The target was a DUF5640 domain-containing protein from the Terrabacteria group.

Target sequence: MALQKKNLQGEAKKAETPKTETAKEEEKKEPTDLTGTWKSEDNNGSWQEATITDSTIEINWVSDNGDTRSLYWAGSYDAPTEYVEEYSWTSNNDHEKTDMALLASGDDTKDFTFKDGMISYEASAMGTTTTVKLEKQ

Starting binder sequence: NKYLEFLKDYLSKDDYRFLEDNFDLIIKDLIKNGKIKKAEDIKDKILEVGPQEFSMMKKIFIYALQ

Folding the sequences together gives this model.
């Protein structure tokens, strides 16, 4: 009837499973949050300043030691959905805002990279392209 | 440059000189970014945005040209 010979494991298996070692892998991290205010280096009283919300990024040129502002970029922000140390998104230009601003980029899209705690992008003016790096405030 | 003559008294001396010295580059940049369609539009555009906005553009372009 009960042909018992299966599990003839002659040794009492009491070895702890490695599952306890993975407890440290269970560290749950919130998705990376890039919202807030970000600034570039100050160059003789001028810099770029970004404000990132849940779904938008706006970048202003700031000059005259903070007294003068003009829109450089207004576009989409795609928030990360998980914790990341490096991240990129493509912002779509909000032309309704940028077409009204003399100093705003006319690019249809702009690529943003978060890396090493900074956000960077390419900015072009008068045939010259530079990389702008922003730090969170 | 006849596009510039009307602006000589409208802009500061430094701003007018910058526009004059960099005219082709400024025009090309403004066309690329959809701010004007042709060189002939520059006068009306500068009058529209005003001398303070032009002066800020000059500061930013100098920053970019370094």

All structures and outcomes described here were computed predictions, and none was measured.

## Variant 1

With binder methionine 57 and isoleucine 60 both mutated to lysine, the predicted interface was worse than that of the starting design, the first incumbent. In helix 4, Lys57 still lay against target Leu102 and Leu103, while Lys60 exchanged target Trp61 for Tyr72 and hydrogen-bonded to the Leu103 backbone. Placing two charges against nonpolar side chains may have cost more than that bond returned.

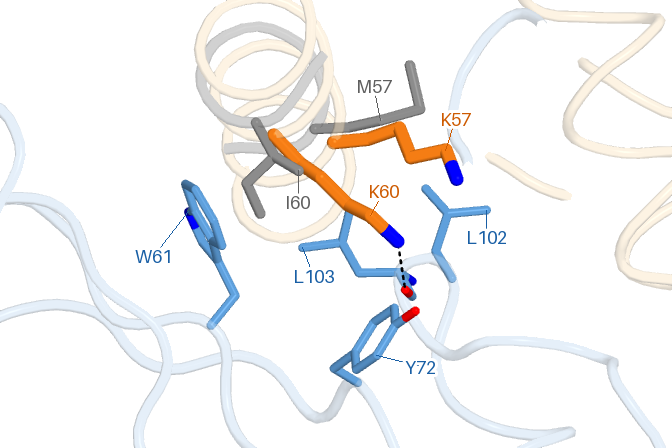
Methionine 57 and isoleucine 60 to lysine, with old side chains in gray, new ones in orange, and target Trp61, Tyr72, Leu102 and Leu103 in blue. These views use one predicted model apiece and draw its polar contacts as dashes; only those that persist from model to model count as bonds in the text.

## Variant 2

The lysine 35 to serine variant looked like a far worse binder than the incumbent in the prediction. From a binder loop, Lys35 had hydrogen-bonded to the backbone of target Thr98, Ala101 and Ala104 and rested against Leu102. With serine, the binder could not be placed reliably, suggesting that a long, charged side chain anchored it here.

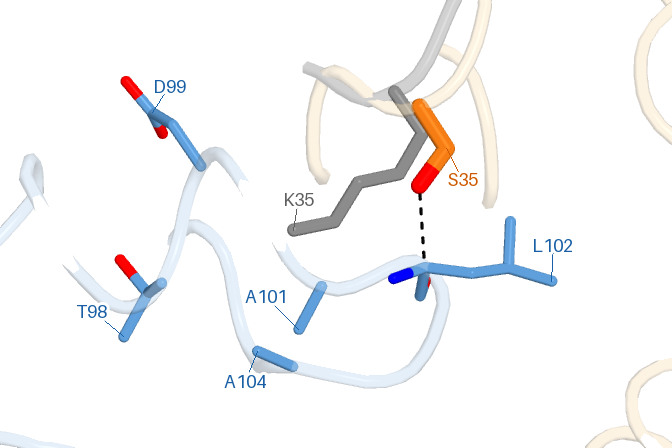
Lysine 35 to serine, with target Thr98, Ala101, Leu102 and Ala104.

## Variant 3

Mutating asparagine 22 to leucine gave a design predicted to underperform the incumbent. Both side chains contacted target Met126 from binder helix 2, so the contacts did not explain the loss.

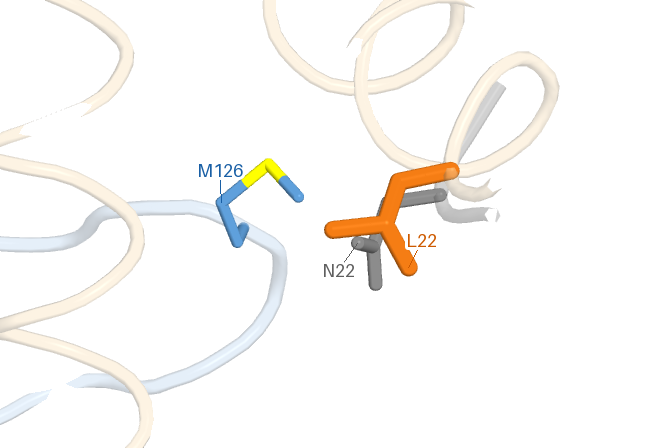
Asparagine 22 to leucine, beside target Met126.

## Variant 4

Asparagine 33 to serine with lysine 35 to arginine probably made a far worse binder, as modelled. Binder Asn33 had contacted target Ser105 and hydrogen-bonded to the Gly106 backbone, whereas serine only grazed Gly106. Arg35 gained a salt bridge to target Asp99 and traded the backbone bond to Thr98 for one to Ser105. The broader arginine head may have suited this loop poorly, but the two mutations were not separated.

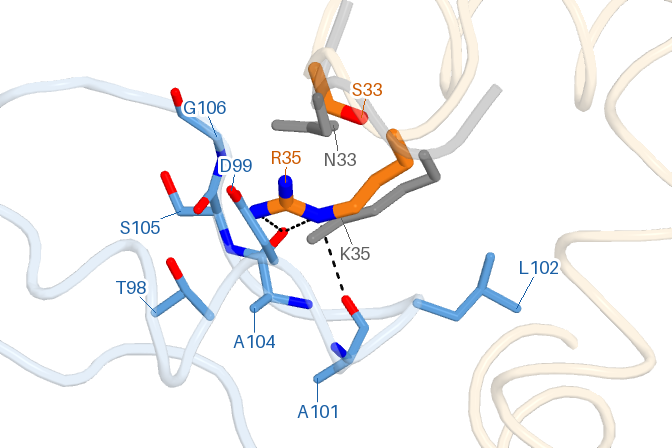
Asparagine 33 to serine and lysine 35 to arginine, with target Thr98, Asp99, Ser105 and Gly106.

## Variant 5

For methionine 57 to valine with tyrosine 63 to phenylalanine, the predicted binding outcome was a wash, and the incumbent stayed. The shorter Val57 largely withdrew from target Leu102 and Leu103. Further along helix 4, Phe63 kept target Trp61 and replaced Asn43 with Trp47, Gln48 and Val132. A loss at one site may have offset a gain at the other.

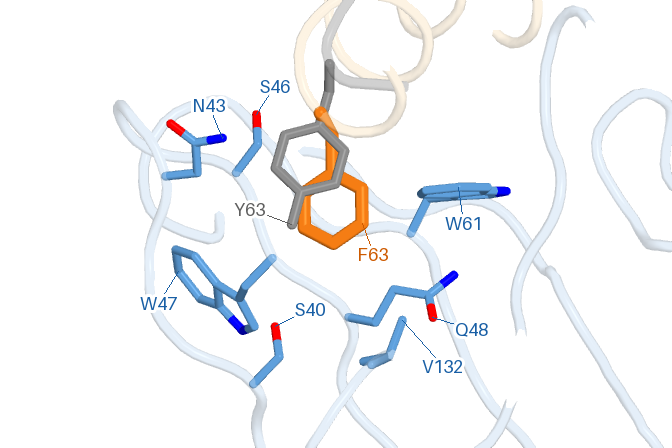
Tyrosine 63 to phenylalanine, with target Asn43, Trp47, Gln48, Trp61 and Val132.

## Variant 6

The variant combining aspartate 29 to glutamate and methionine 56 to lysine was judged better than the incumbent in predicted binding, and replaced it. In helix 2, Glu29 kept the hydrogen bond to the target Met126 backbone and added contact with Ala125. Binder Met56 had lain across target Trp61, Val62, Thr68, Arg69, Ser70 and Leu103, but lysine only brushed Thr68 and Arg69.

The binder shifted: its Leu25 and Ile26 left target Met126, its Lys45 bonded to the target Asp99 backbone, and its Glu48 and Val49 met target Met100. These new helix 3 contacts may have outweighed the lost packing, though neither mutation was tested alone.

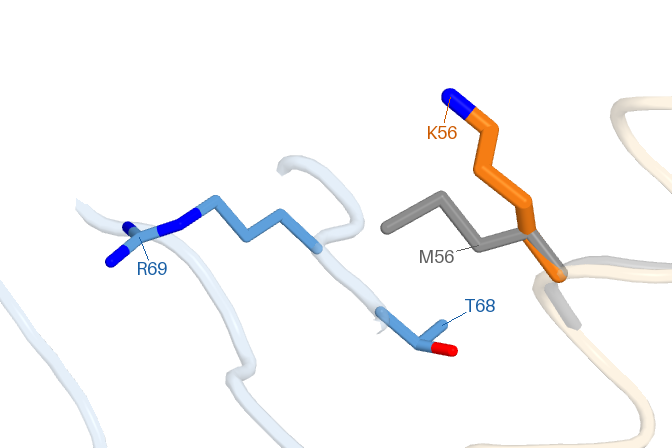
Methionine 56 to lysine near target Thr68 and Arg69, with the old binder laid onto the new pose.

## Variant 7

The modelled interface for glutamate 29 to methionine with lysine 59 to tyrosine was far worse than the incumbent's. Methionine cannot reproduce glutamate's hydrogen bonding, and it scarcely reached target Met126. Binder position 59 moved from target Thr68 to Ser63. The pose also changed and helix 3 lost target Asp99 and Met100, which could reflect either mutation.

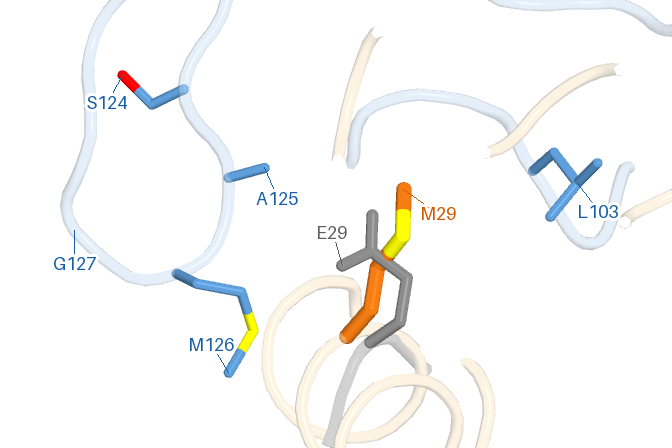
Glutamate 29 to methionine, with target Leu103, Ala125 and Met126.

## Variant 8

The variant with methionine 57 to lysine and tyrosine 63 to arginine looked like a worse binder than the incumbent when modelled. Lys57 retained target Leu102 and Leu103 and added Ser70, while Arg63 left target Ser63 and Asp64 for Ser46. Helix 3 again lost target Asp99 and Met100. As in variant 1, a charge beside the leucines was a plausible but unisolated cause.

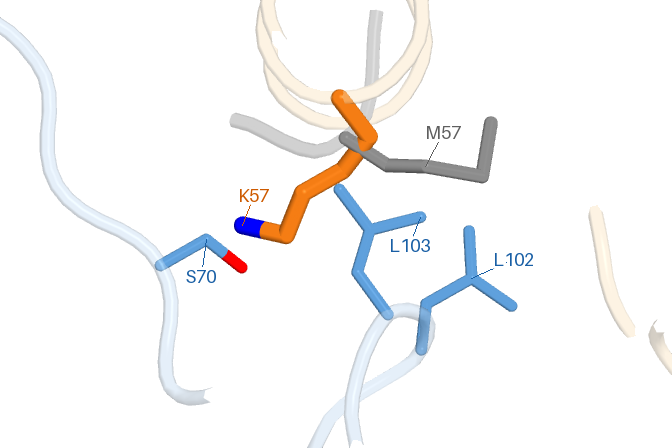
Methionine 57 to lysine, with target Ser70, Leu102 and Leu103.

## Variant 9

Lysine 56 to threonine was predicted to underperform the incumbent by a wide margin. Threonine settled against target Thr68, which lysine had only skimmed, and binder helix 2 regained contacts with target Ser105, Gly106 and Met126. Helix 3, however, lost target Asp99 and Met100. Lys56 therefore seemed to matter through the pose it favored more than through its own contacts.

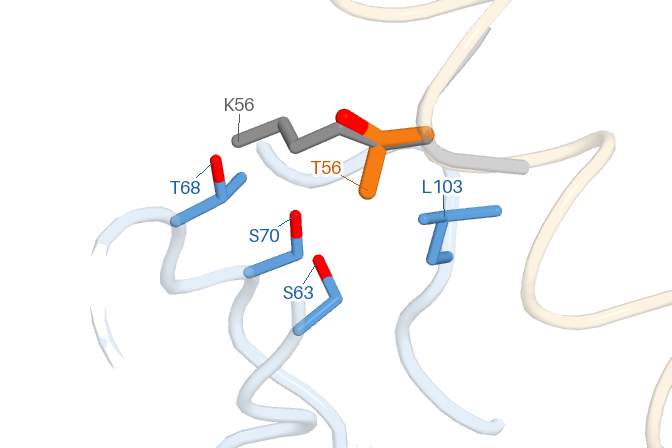
Lysine 56 to threonine near target Thr68 and Ser70, with the old binder superimposed on the new pose.

## Variant 10

Leucine 30 to arginine was expected to give a far worse binder. In helix 2, Leu30 had rested against target Leu102, and the variant yielded no dependable binding arrangement. A large charged group probably fitted badly at this nonpolar contact.

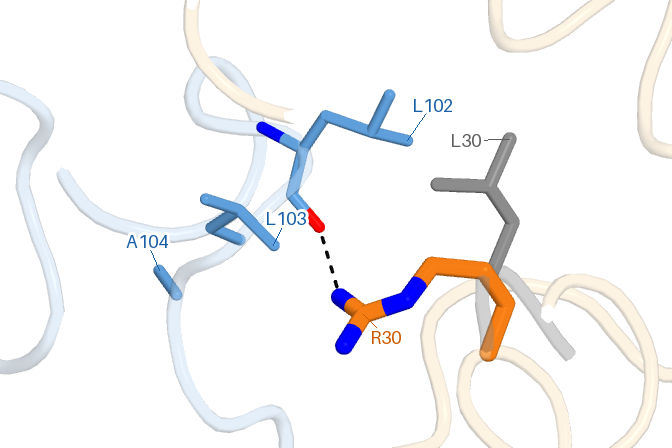
Leucine 30 to arginine, with target Leu102, Leu103 and Ala104.

## Variant 11

Relative to the incumbent, the computed binding outcome for glutamate 48 to aspartate was a loss. Glu48 in helix 3 had lain against target Met100, whereas aspartate, one methylene shorter, hardly reached it. Because the charge was unchanged, side-chain length was the likely cause.

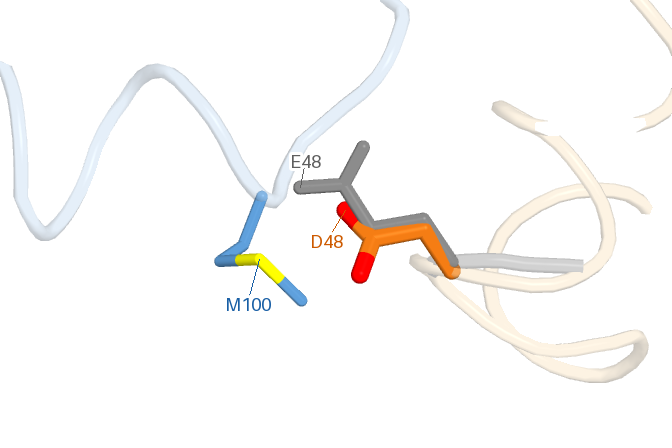
Glutamate 48 to aspartate, beside target Met100.

## Variant 12

With asparagine 33 to isoleucine and methionine 57 to valine, predicted binding was judged far worse than the incumbent's. Binder Asn33 had lightly touched the target loop from Leu102 to Gly106, and Met57 had covered its two leucines. The variant could not be positioned with confidence. Valine had been tolerated in variant 5, which cast suspicion on the branched, nonpolar Ile33, although that background differed.

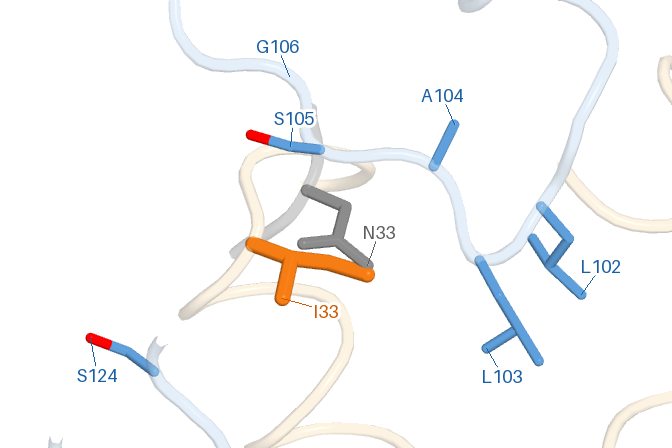
Asparagine 33 to isoleucine, with target Leu102 through Gly106.

## Variant 13

For phenylalanine 54 to tyrosine with lysine 56 to methionine, the predicted interface was far worse than the incumbent's. Binder Phe54 had touched target Leu102, but the more polar tyrosine found no consistent partner. Met56 recovered most of its original packing, including target Trp61 and Leu103, yet the binder shifted and helix 3 lost target Asp99 and Met100. This resembled variant 9, although Tyr54 may also have contributed.

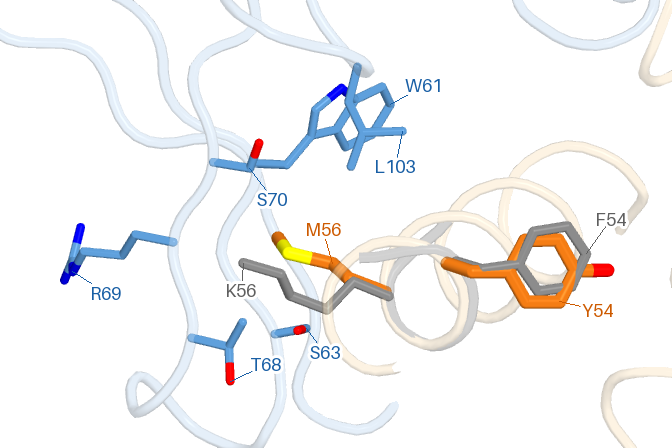
Phenylalanine 54 to tyrosine and lysine 56 to methionine near target Trp61, Thr68 and Leu103, with the old binder laid onto the new pose.

## Variant 14

The glutamate 53 to tyrosine variant looked like a worse binder than the incumbent in the model. Glu53 in helix 4 had only skirted target Met100, Ala101 and Leu102, whereas tyrosine lay against Leu102 and hydrogen-bonded to Ser70. Binder Lys45 and Val49 meanwhile lost target Asp99 and Met100, respectively, so accommodating the ring may have displaced more useful contacts.

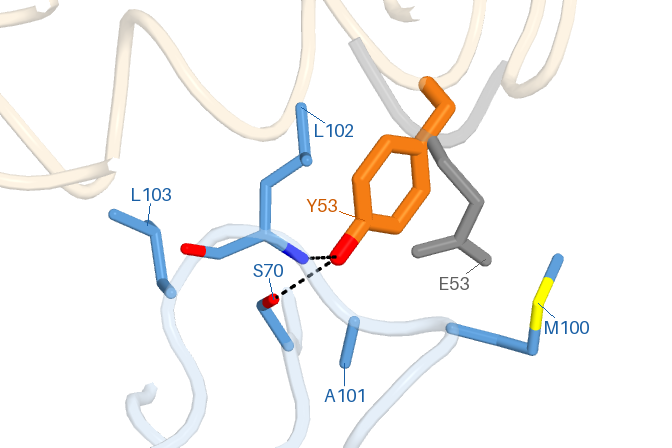
Glutamate 53 to tyrosine, with target Ser70, Met100 and Leu102.

## Variant 15

Alanine 64 to glycine probably made a better binder, according to the prediction, and was carried forward. Ala64 in helix 4 had grazed target Met126, and glycine instead lay marginally against Ser46. Neighboring binder Tyr63 left target Ser63 and formed a hydrogen bond from its backbone to Ser46. Removing the methyl group may have given the helix end room or flexibility to adjust.

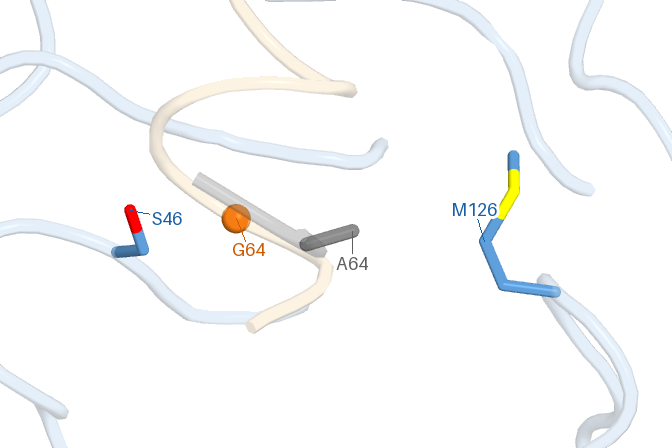
Alanine 64 to glycine, with target Ser46 and Met126.

## Variant 16

Against the new incumbent, the predicted binding outcome for methionine 57 to leucine was a large loss. Both side chains contacted target Leu102 and Leu103. Binder Phe54 lost Leu102, while binder Asn33 and Lys56 gained bonds to the target backbone at Gly106 and Arg69. Leucine's branching may have disturbed nearby packing, but the contacts did not account for so large an effect.

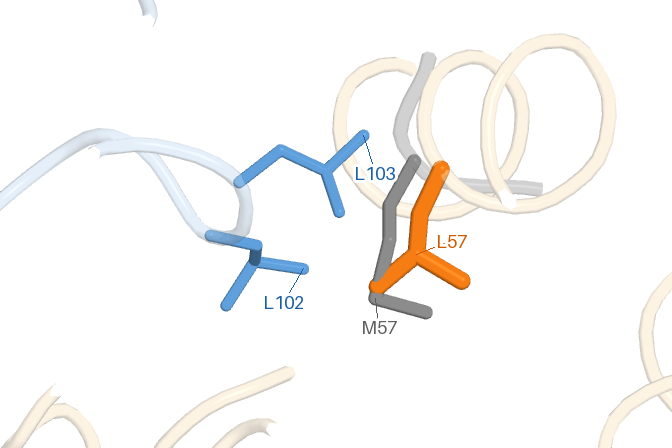
Methionine 57 to leucine, with target Leu102 and Leu103.

## Variant 17

Phenylalanine 61 to tryptophan was judged far worse than the incumbent in modelled binding. The larger ring in helix 4 kept target Met126 and added Leu103, and binder Lys59 gained a salt bridge to target Asp64. Helix 3 lost target Asp99 and Met100, suggesting that the extra bulk changed how the binder was seated.

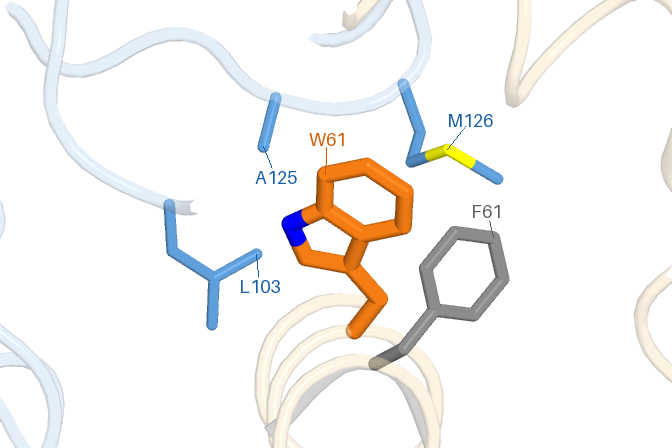
Phenylalanine 61 to tryptophan, with target Leu103, Ala125 and Met126.

## Variant 18

The computed interface for methionine 57 to leucine with isoleucine 62 to lysine was about equal to that of the incumbent, which was retained. Leu57 kept target Leu102 and Leu103, binder Tyr63 lost its bond to target Ser46, and neither residue at binder position 62 made lasting target contact. Comparison with variant 16 implied that Lys62 offset the leucine's penalty, perhaps because a charge suited a position facing away from the target.

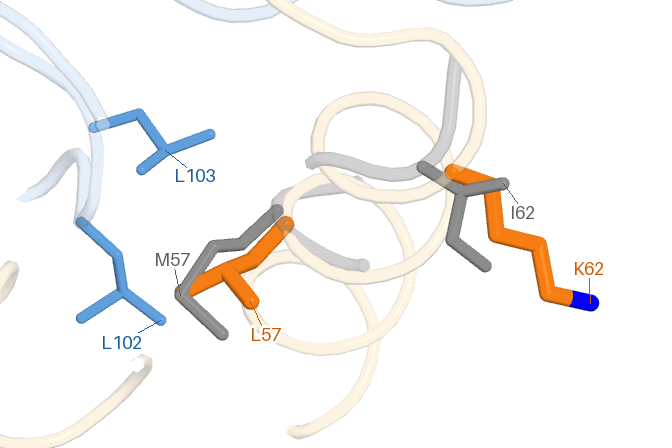
Methionine 57 to leucine and isoleucine 62 to lysine, with target Leu102 and Leu103.

## Variant 19

The variant with phenylalanine 61 to isoleucine and isoleucine 62 to lysine looked like a better binder in the prediction and became the incumbent. Ile61 kept target Met126 and added Leu103, while Lys62 again had no stable target partner. Unlike tryptophan, the compact isoleucine reached both residues with the helix 3 contacts intact. Either mutation, or both, could have supplied the gain.

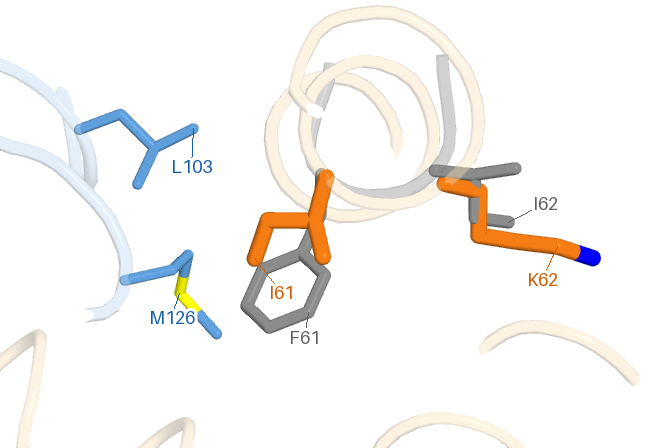
Phenylalanine 61 to isoleucine and isoleucine 62 to lysine, with target Leu103 and Met126.

## The resulting design

Variant 19 was the best overall, with a confidently modelled interface and far better predicted binding than the starting design. It carried aspartate 29 to glutamate, methionine 56 to lysine, phenylalanine 61 to isoleucine, isoleucine 62 to lysine and alanine 64 to glycine.

Final binder sequence: NKYLEFLKDYLSKDDYRFLEDNFDLIIKELIKNGKIKKAEDIKDKILEVGPQEFSKMKKIIKYGLQ

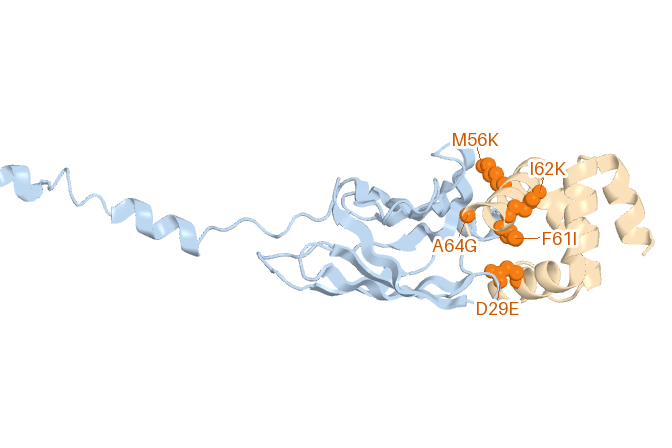
The whole final complex, with the target in pale blue, the binder in pale orange and side chains that differ from the start as orange spheres.

The predictions favored a binder that surrounded target Leu102 and Leu103 with nonpolar side chains, here Leu30, Val49, Phe54, Met57, Ile60 and Ile61. Around them, polar side chains bonded to the target backbone: binder Lys35 to Thr98 and Ala104, Lys45 to Asp99, Asn33 to Leu102, and Glu29 to Met126. Binder position 48 did better with glutamate's reach to target Met100. Lysine was preferred at 56 and glycine at 64, and lysine at 62 appeared helpful, although none of these made much direct contact.

The predictions disfavored serine at binder position 35, arginine at 30, leucine at 22, larger aromatic rings at 53 and 61, and leucine at 57 without Lys62. Variants that replaced Asn33 or put lysine at 57 or 60 also fared worse, though always with a second mutation. Added local contacts repeatedly failed to improve predicted binding when helix 3 lost its hold on target Asp99 and Met100.